# A nanobody against the ribosomal protein L21

The target is 50S ribosomal protein L21 from Thermodesulfobium, and the binder is a nanobody, numbered sequentially along the chain shown.

Target sequence: MVYVLKIRGKEFLAAPGDKIKVPFIEGLSVGEKFVVENALVFDEEPEIRTSNVETLVEGSGKERTVIAFKYRPKKGYRNKKGNRQKFTLLRVSKI

Starting design: QVQLQESGGGLVQAGGSLRLSCAASGNISDTDSMGWYRQAPGKEREFVAAIVLEDFLYYADSVKGRFTISRDNAKNTVYLQMNSLKPEDTAVYYCASLFTGYWGQGTQVTVSS

Every structure and every outcome below is a computer model's judgment of the interface; none was measured in a laboratory.

## 1. Trial 1: A50H

Against the target, A50H is predicted to make for a much worse binder, so the starting design remains the best design so far. Ala50 sits in CDR2, where its small side chain packs against the target's Phe42, a strand residue. With His50 the model no longer settles on a dependable placement of the nanobody, so there are no new contacts to compare. A likely reason is size: histidine is bulkier than alanine, as well as more polar, at a spot that lies against an aromatic ring.

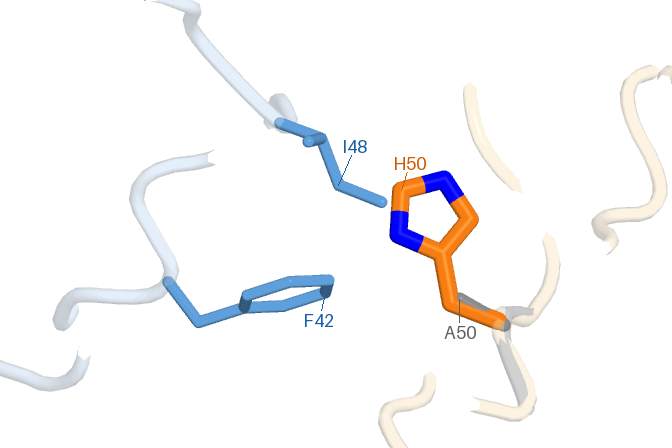
Close-up of A50H, laid onto the earlier design's pose, near target residues Phe42 and Ile48, with the old side chain gray, the new one orange and the target's residues blue. Each close-up shows one of several predicted models, with close polar atoms joined by dashes; the text counts only contacts that most of the models share.

## 2. Trial 2: F56L

The modeled complex suggests that F56L, versus the best design so far, greatly loosens binding to the target; the substitution is dropped. Phe56, also in CDR2, packs on the target's Leu13 and Phe42. Leu56 leaves the model without a trustworthy pose. Leucine is still greasy, so the loss probably reflects the missing aromatic ring, which offers a broad, flat surface to these two hydrophobic neighbors.

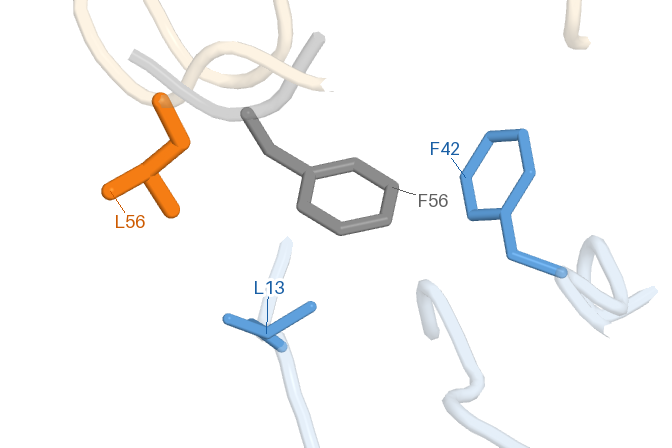
Close-up of F56L near target residues Leu13 and Phe42.

## 3. Trial 3: Y58H

Entry note: the Y58H variant of this binder is predicted to bind the target about as tightly as the best design so far, which stays unchanged. In CDR2, Tyr58 packs on the target's Phe42 and Ile48, and its side chain hydrogen-bonds to the backbone of the target's Asp43 and Glu45. His58 keeps the Phe42 contact and the bond to Glu45 but gives up Ile48 and Asp43. Histidine is smaller yet still aromatic and polar, which may be why the substitution is tolerated despite the shorter list of contacts.

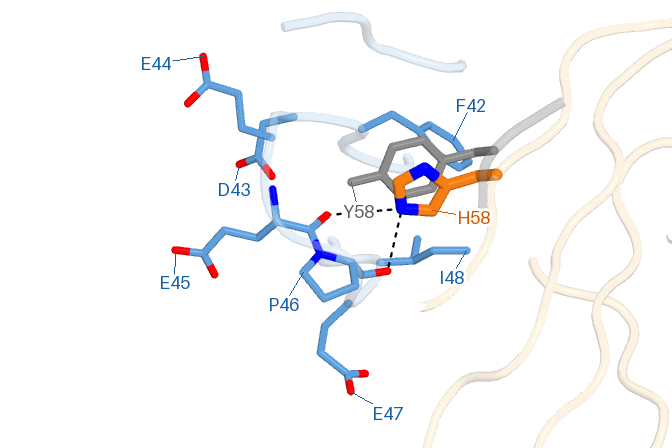
Close-up of Y58H near the target's Phe42 and the loop from Asp43 to Ile48.

## 4. Trial 4: L53V

The thing to know about L53V is that it is predicted to strengthen the interaction with the target, and it is carried forward. Leu53, in CDR2, touches only the target's Glu11. Val53 still packs there and also reaches the target's Val4, Phe12 and Leu13. Valine is the smaller side chain, so bulk alone does not account for the gain; the likelier explanation is that a hydrophobic group now meets more hydrophobic surface.

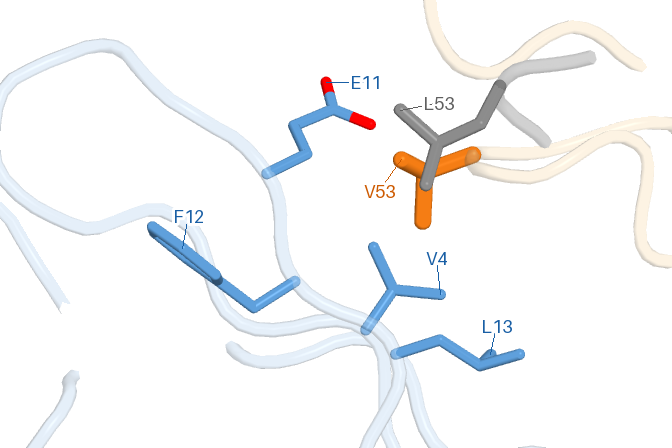
Close-up of L53V near target residues Val4, Glu11, Phe12 and Leu13.

## 5. Trial 5: D32T

D32T in the binder is expected to raise affinity for the target, and it joins L53V in the best design so far. Asp32, in CDR1, lies against the target's Glu11, placing two negative charges close together. Thr32 still packs on Glu11 but carries no charge. Relief of that repulsion is the probable reason for the improvement.

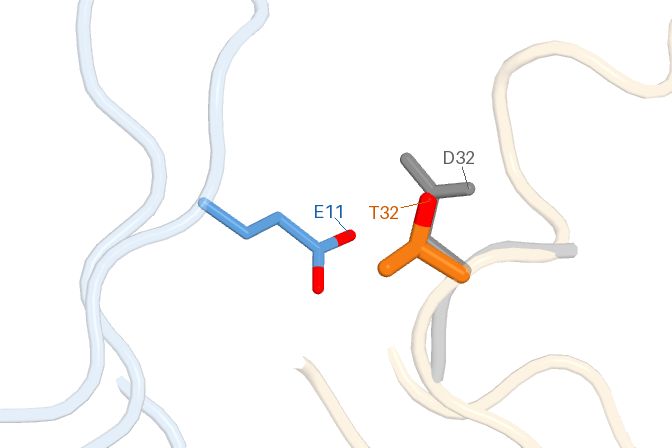
Close-up of D32T near target residue Glu11.

## 6. Trial 6: S33T

Against the target, S33T is predicted to make for a worse binder, and it is not kept. Ser33, in CDR1, hydrogen-bonds to the target's Glu11. Thr33 preserves that bond and adds packing on the target's Leu40, so the local picture looks richer. The losses lie elsewhere: the binder's Val53 leaves the target's Val4, Glu54 leaves Leu13, and Tyr58 drops its bond to the backbone of Asp43. The slightly larger side chain may gain its own contact at its neighbors' expense in this setting.

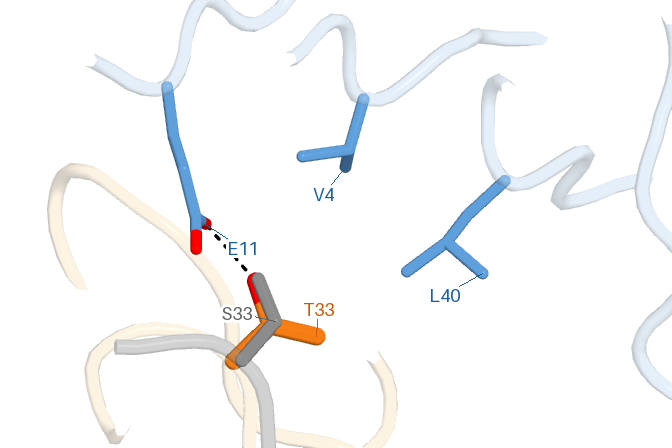
Close-up of S33T near target residues Val4, Glu11 and Leu40.

## 7. Trial 7: S29D

The modeled complex suggests that S29D, versus the best design so far, does not change binding to the target, and the design stays as it was. Position 29 is in CDR1, but neither Ser29 nor Asp29 makes a lasting contact with the target. With nothing nearby to attract or repel, the new negative charge probably has little to act on.

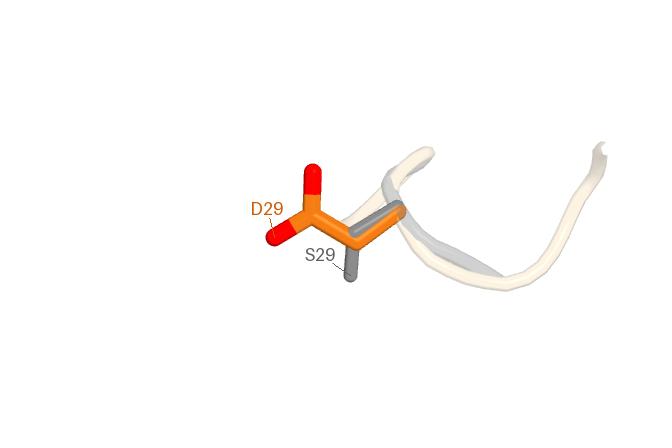
Close-up of S29D, with no target residue close enough to be drawn.

## 8. Trial 8: T32Y + V53L

Entry note: the T32Y + V53L variant of this binder is predicted to bind the target far less tightly than the best design so far, and neither substitution is kept. Thr32 packs on the target's Glu11, whereas Tyr32 finds no stable partner. Leu53, which restores the starting residue, holds on to the target's Glu11 and Leu13 but loses Val4 and Phe12. The binder's Glu54 also leaves Leu13. The shrinking hydrophobic contact fits the decline, though the pair cannot show how much each substitution contributes.

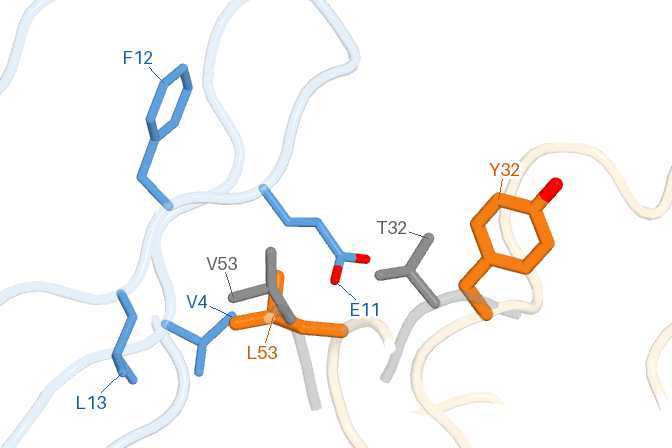
Close-up of T32Y and V53L near target residues Val4, Glu11, Phe12 and Leu13.

## 9. Trial 9: F99W

The thing to know about F99W is that it is predicted to weaken the interaction with the target, so Phe99 stays. This CDR3 residue packs on the target's Val4, Lys6, Glu11 and Leu40. Trp99 keeps all four contacts and adds a hydrogen bond to Glu11. Nearby, the binder's Thr32 exchanges its packing on Glu11 for a hydrogen bond, and Glu54 loses Leu13. These contacts do not clearly explain the result; tryptophan's extra bulk may disturb an already well-filled site.

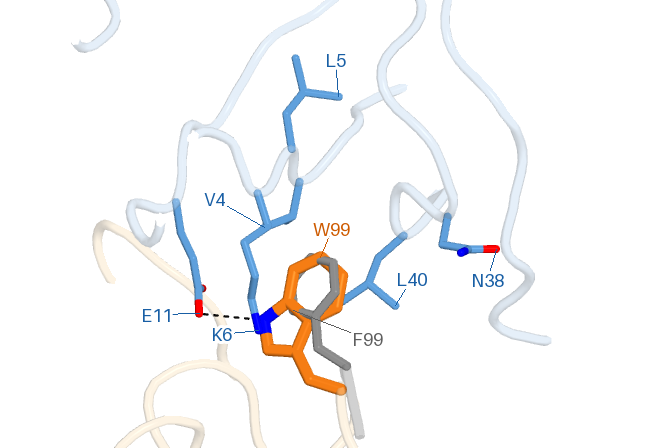
Close-up of F99W near target residues Val4, Leu5, Lys6, Glu11, Asn38 and Leu40.

## 10. Trial 10: V52I

V52I in the binder is expected to lower affinity for the target, and Val52 is retained. This CDR2 residue packs on the target's Val4 and Phe42, and Ile52 does exactly the same. The contacts therefore offer no explanation. Isoleucine is just as hydrophobic in character but larger, so slight crowding is possible, though unproven.

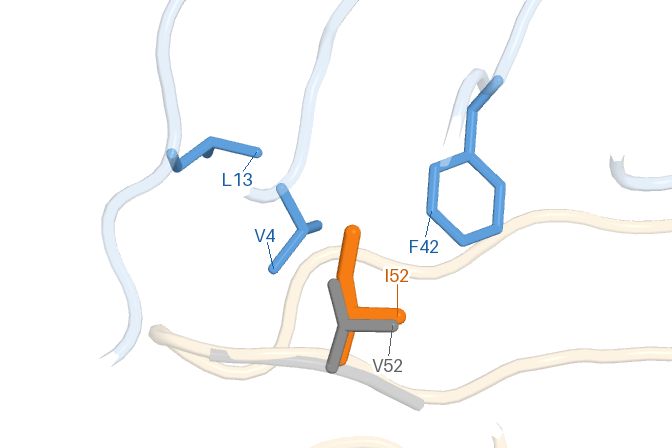
Close-up of V52I near target residues Val4, Leu13 and Phe42.

## 11. Trial 11: L57T + Y58H

Against the target, L57T + Y58H is predicted to make for a better binder, and both substitutions are carried forward. Position 57, in CDR2, has no steady target contact before or after. His58 keeps its packing on the target's Phe42 and its bond to the backbone of Glu45, while a bond to the backbone of Pro46 replaces the one to Asp43. Elsewhere, the binder's Phe47 gains Pro46 and Leu98 gains Ile48. Y58H alone was roughly neutral in an earlier background, and L57T was never tried alone, so the credit cannot be divided. The added hydrophobic contacts around the loop may help.

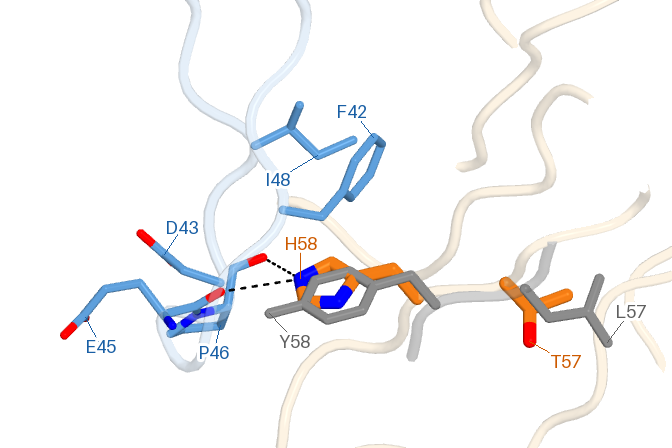
Close-up of L57T and Y58H near target residues Phe42, Asp43, Glu45, Pro46 and Ile48.

## 12. Trial 12: S33T + V52A + F56W

The modeled complex suggests that S33T + V52A + F56W, versus the best design so far, tightens binding to the target; all three are carried forward. Thr33 keeps the hydrogen bond to the target's Glu11 and adds packing on Leu40. Ala52 retreats from the target's Val4 and Phe42, leaving only a marginal touch on Val4. Trp56 packs on Val2, Leu13 and Phe42, as Phe56 did.

Around them, the binder's Ala50 and Leu98 gain Phe42, while Phe47 loses Pro46, Val53 loses Val4 and His58 loses its bond to Glu45's backbone. A larger aromatic ring at 56, with a smaller neighbor at 52, may suit the hydrophobic surface, but the trial does not separate the three effects.

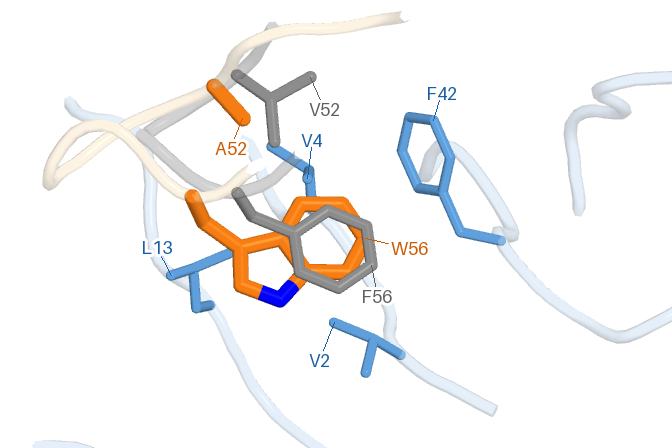
Close-up of V52A and F56W near target residues Val2, Val4, Leu13 and Phe42.

## 13. Trial 13: W56Y

Entry note: the W56Y variant of this binder is predicted to bind the target less tightly than the best design so far, so Trp56 stays. Tyr56 still packs on the target's Val2, Leu13 and Phe42. His58 regains its bond to the backbone of Glu45 and packs on Ile48, which Leu98 also reaches, but Ala50 and Leu98 both lose Phe42. Tyrosine's smaller, more polar side chain is probably a poorer match for this hydrophobic patch.

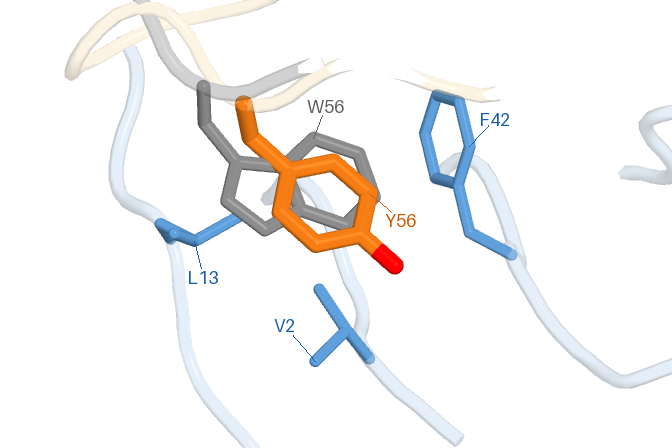
Close-up of W56Y near target residues Val2, Leu13 and Phe42.

## 14. Trial 14: T33D

The thing to know about T33D is that it is predicted to weaken the interaction with the target severely, and it is rejected. Thr33 hydrogen-bonds to the target's Glu11 and packs on Leu40. Asp33 keeps Leu40 but sets a negative charge near Glu11 in place of the bond. The binder's Asp30 also loses its salt bridge with the target's Lys6, and Val53 loses Phe12. Repulsion between like charges is the likely cause.

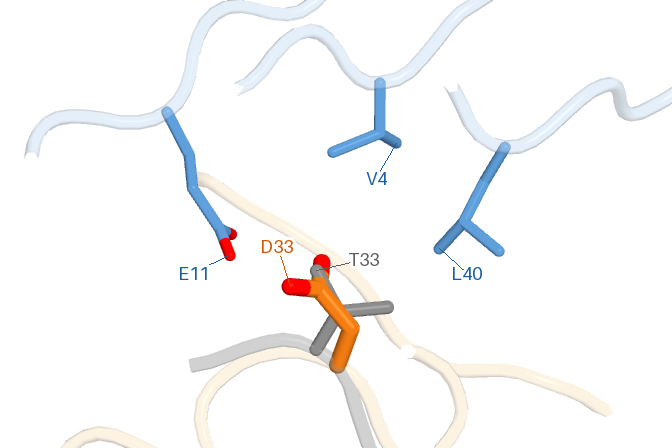
Close-up of T33D near target residues Val4, Glu11 and Leu40.

## 15. Trial 15: T33Y

T33Y in the binder is expected to lower affinity for the target sharply, and Thr33 remains. The bond to the target's Glu11 and the packing on Leu40 cannot be traced into the variant, because the model finds no reliable pose for it. Tyrosine is much larger than threonine, so a lack of room is a reasonable suspicion.

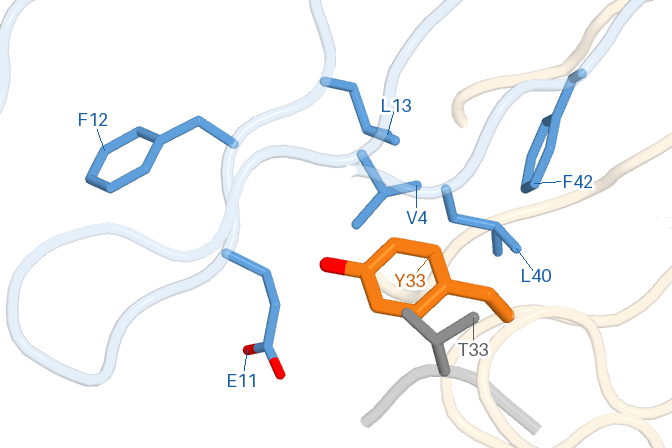
Close-up of T33Y near target residues Val4, Glu11, Phe12, Leu13, Leu40 and Phe42.

## 16. Trial 16: T32R + T33D + V53M

Against the target, T32R + T33D + V53M is predicted to make for a much worse binder, and none of the three is kept. Arg32 packs on the target's Glu11 and forms a salt bridge with it. Asp33 brings a like charge toward that same Glu11 while still packing on Leu40. Met53 matches Val53's contacts with Glu11, Phe12 and Leu13.

Elsewhere, Phe47 gains a backbone-to-backbone hydrogen bond with the target's Pro46, but Asp30 loses its salt bridge with Lys6 and Phe99 loses Glu11. T33D was harmful by itself, so its charge probably contributes here; the effects of the other two remain unresolved.

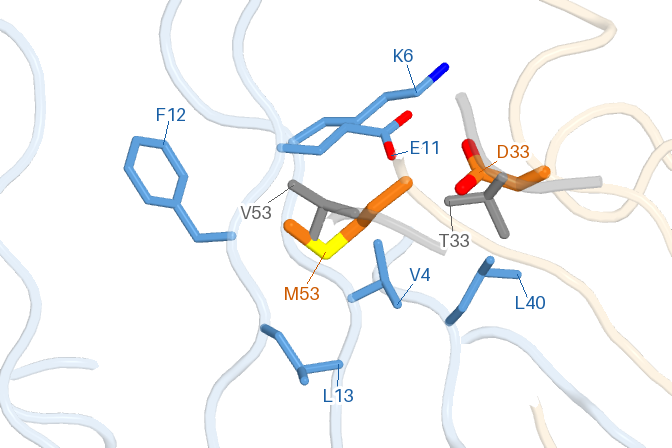
Close-up of T33D and V53M near target residues Val4, Lys6, Glu11, Phe12, Leu13 and Leu40.

## 17. Trial 17: A50G + L98V

The modeled complex suggests that A50G + L98V, versus the best design so far, greatly loosens binding to the target, and both are dropped. Ala50 packs on the target's Phe42; Gly50, with no side chain beyond hydrogen, makes no steady contact. In CDR3, Leu98 packs on Leu40 and Phe42, while the shorter Val98 keeps Leu40 but exchanges Phe42 for Ile48. Phe47 gains Pro46. Reduced hydrophobic cover over Phe42 fits the result, although the two substitutions were not tested apart.

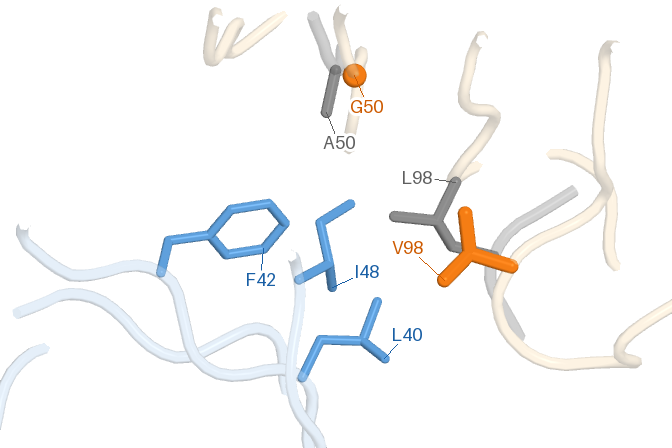
Close-up of A50G and L98V near target residues Leu40, Phe42 and Ile48.

## The overall best design

The overall best is the design from trial 12, carrying D32T, S33T, V52A, L53V, F56W, L57T and Y58H. It is predicted to bind far better than the starting design.

Final design: QVQLQESGGGLVQAGGSLRLSCAASGNISDTTTMGWYRQAPGKEREFVAAIAVEDWTHYADSVKGRFTISRDNAKNTVYLQMNSLKPEDTAVYYCASLFTGYWGQGTQVTVSS

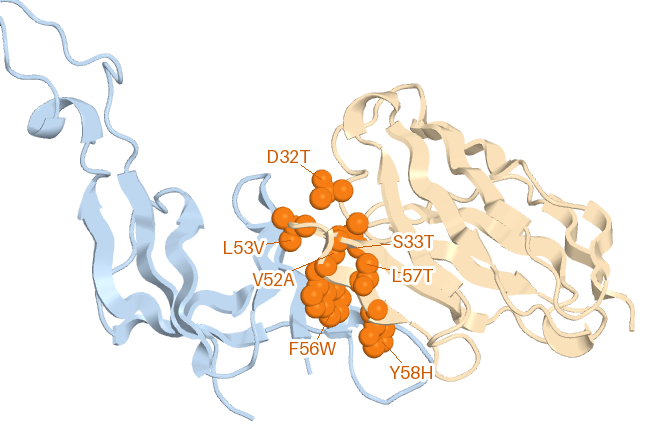
The whole final complex, with the target pale blue, the binder pale orange and the side chains that differ from the start shown as orange spheres.

## What this target wants from a binder

The predictions favor a hydrophobic center flanked by carefully placed polar groups. On the target, Leu13, Leu40 and Phe42 form much of the greasy surface. Position 56 of the binder calls for a large aromatic: leucine fares badly, and tyrosine trails tryptophan. Position 50 favors alanine, since histidine fails and glycine fails alongside L98V. Leu98 and Phe99 complete the hydrophobic contact from CDR3, and tryptophan is no improvement at 99.

At position 53, valine is favored over the original leucine, while methionine was seen only in a failing combination. Position 52 does not reward the larger isoleucine; alanine is acceptable there, at least alongside S33T and F56W.

Near the target's Glu11, the predictions favor small, uncharged polar side chains. Threonine suits position 32, and serine or threonine can serve at 33, though the benefit of threonine there depends on its surroundings. Aspartate at 33 should be avoided, as should tyrosine. Asp30 is a different case: its negative charge pairs with the target's Lys6, and that salt bridge disappears in both designs carrying T33D.

Histidine is workable at position 58, where it can pack on Phe42. Positions 29 and 57 make no steady target contact, so changes there offer less direct leverage, though L57T did arrive as part of an improved pair.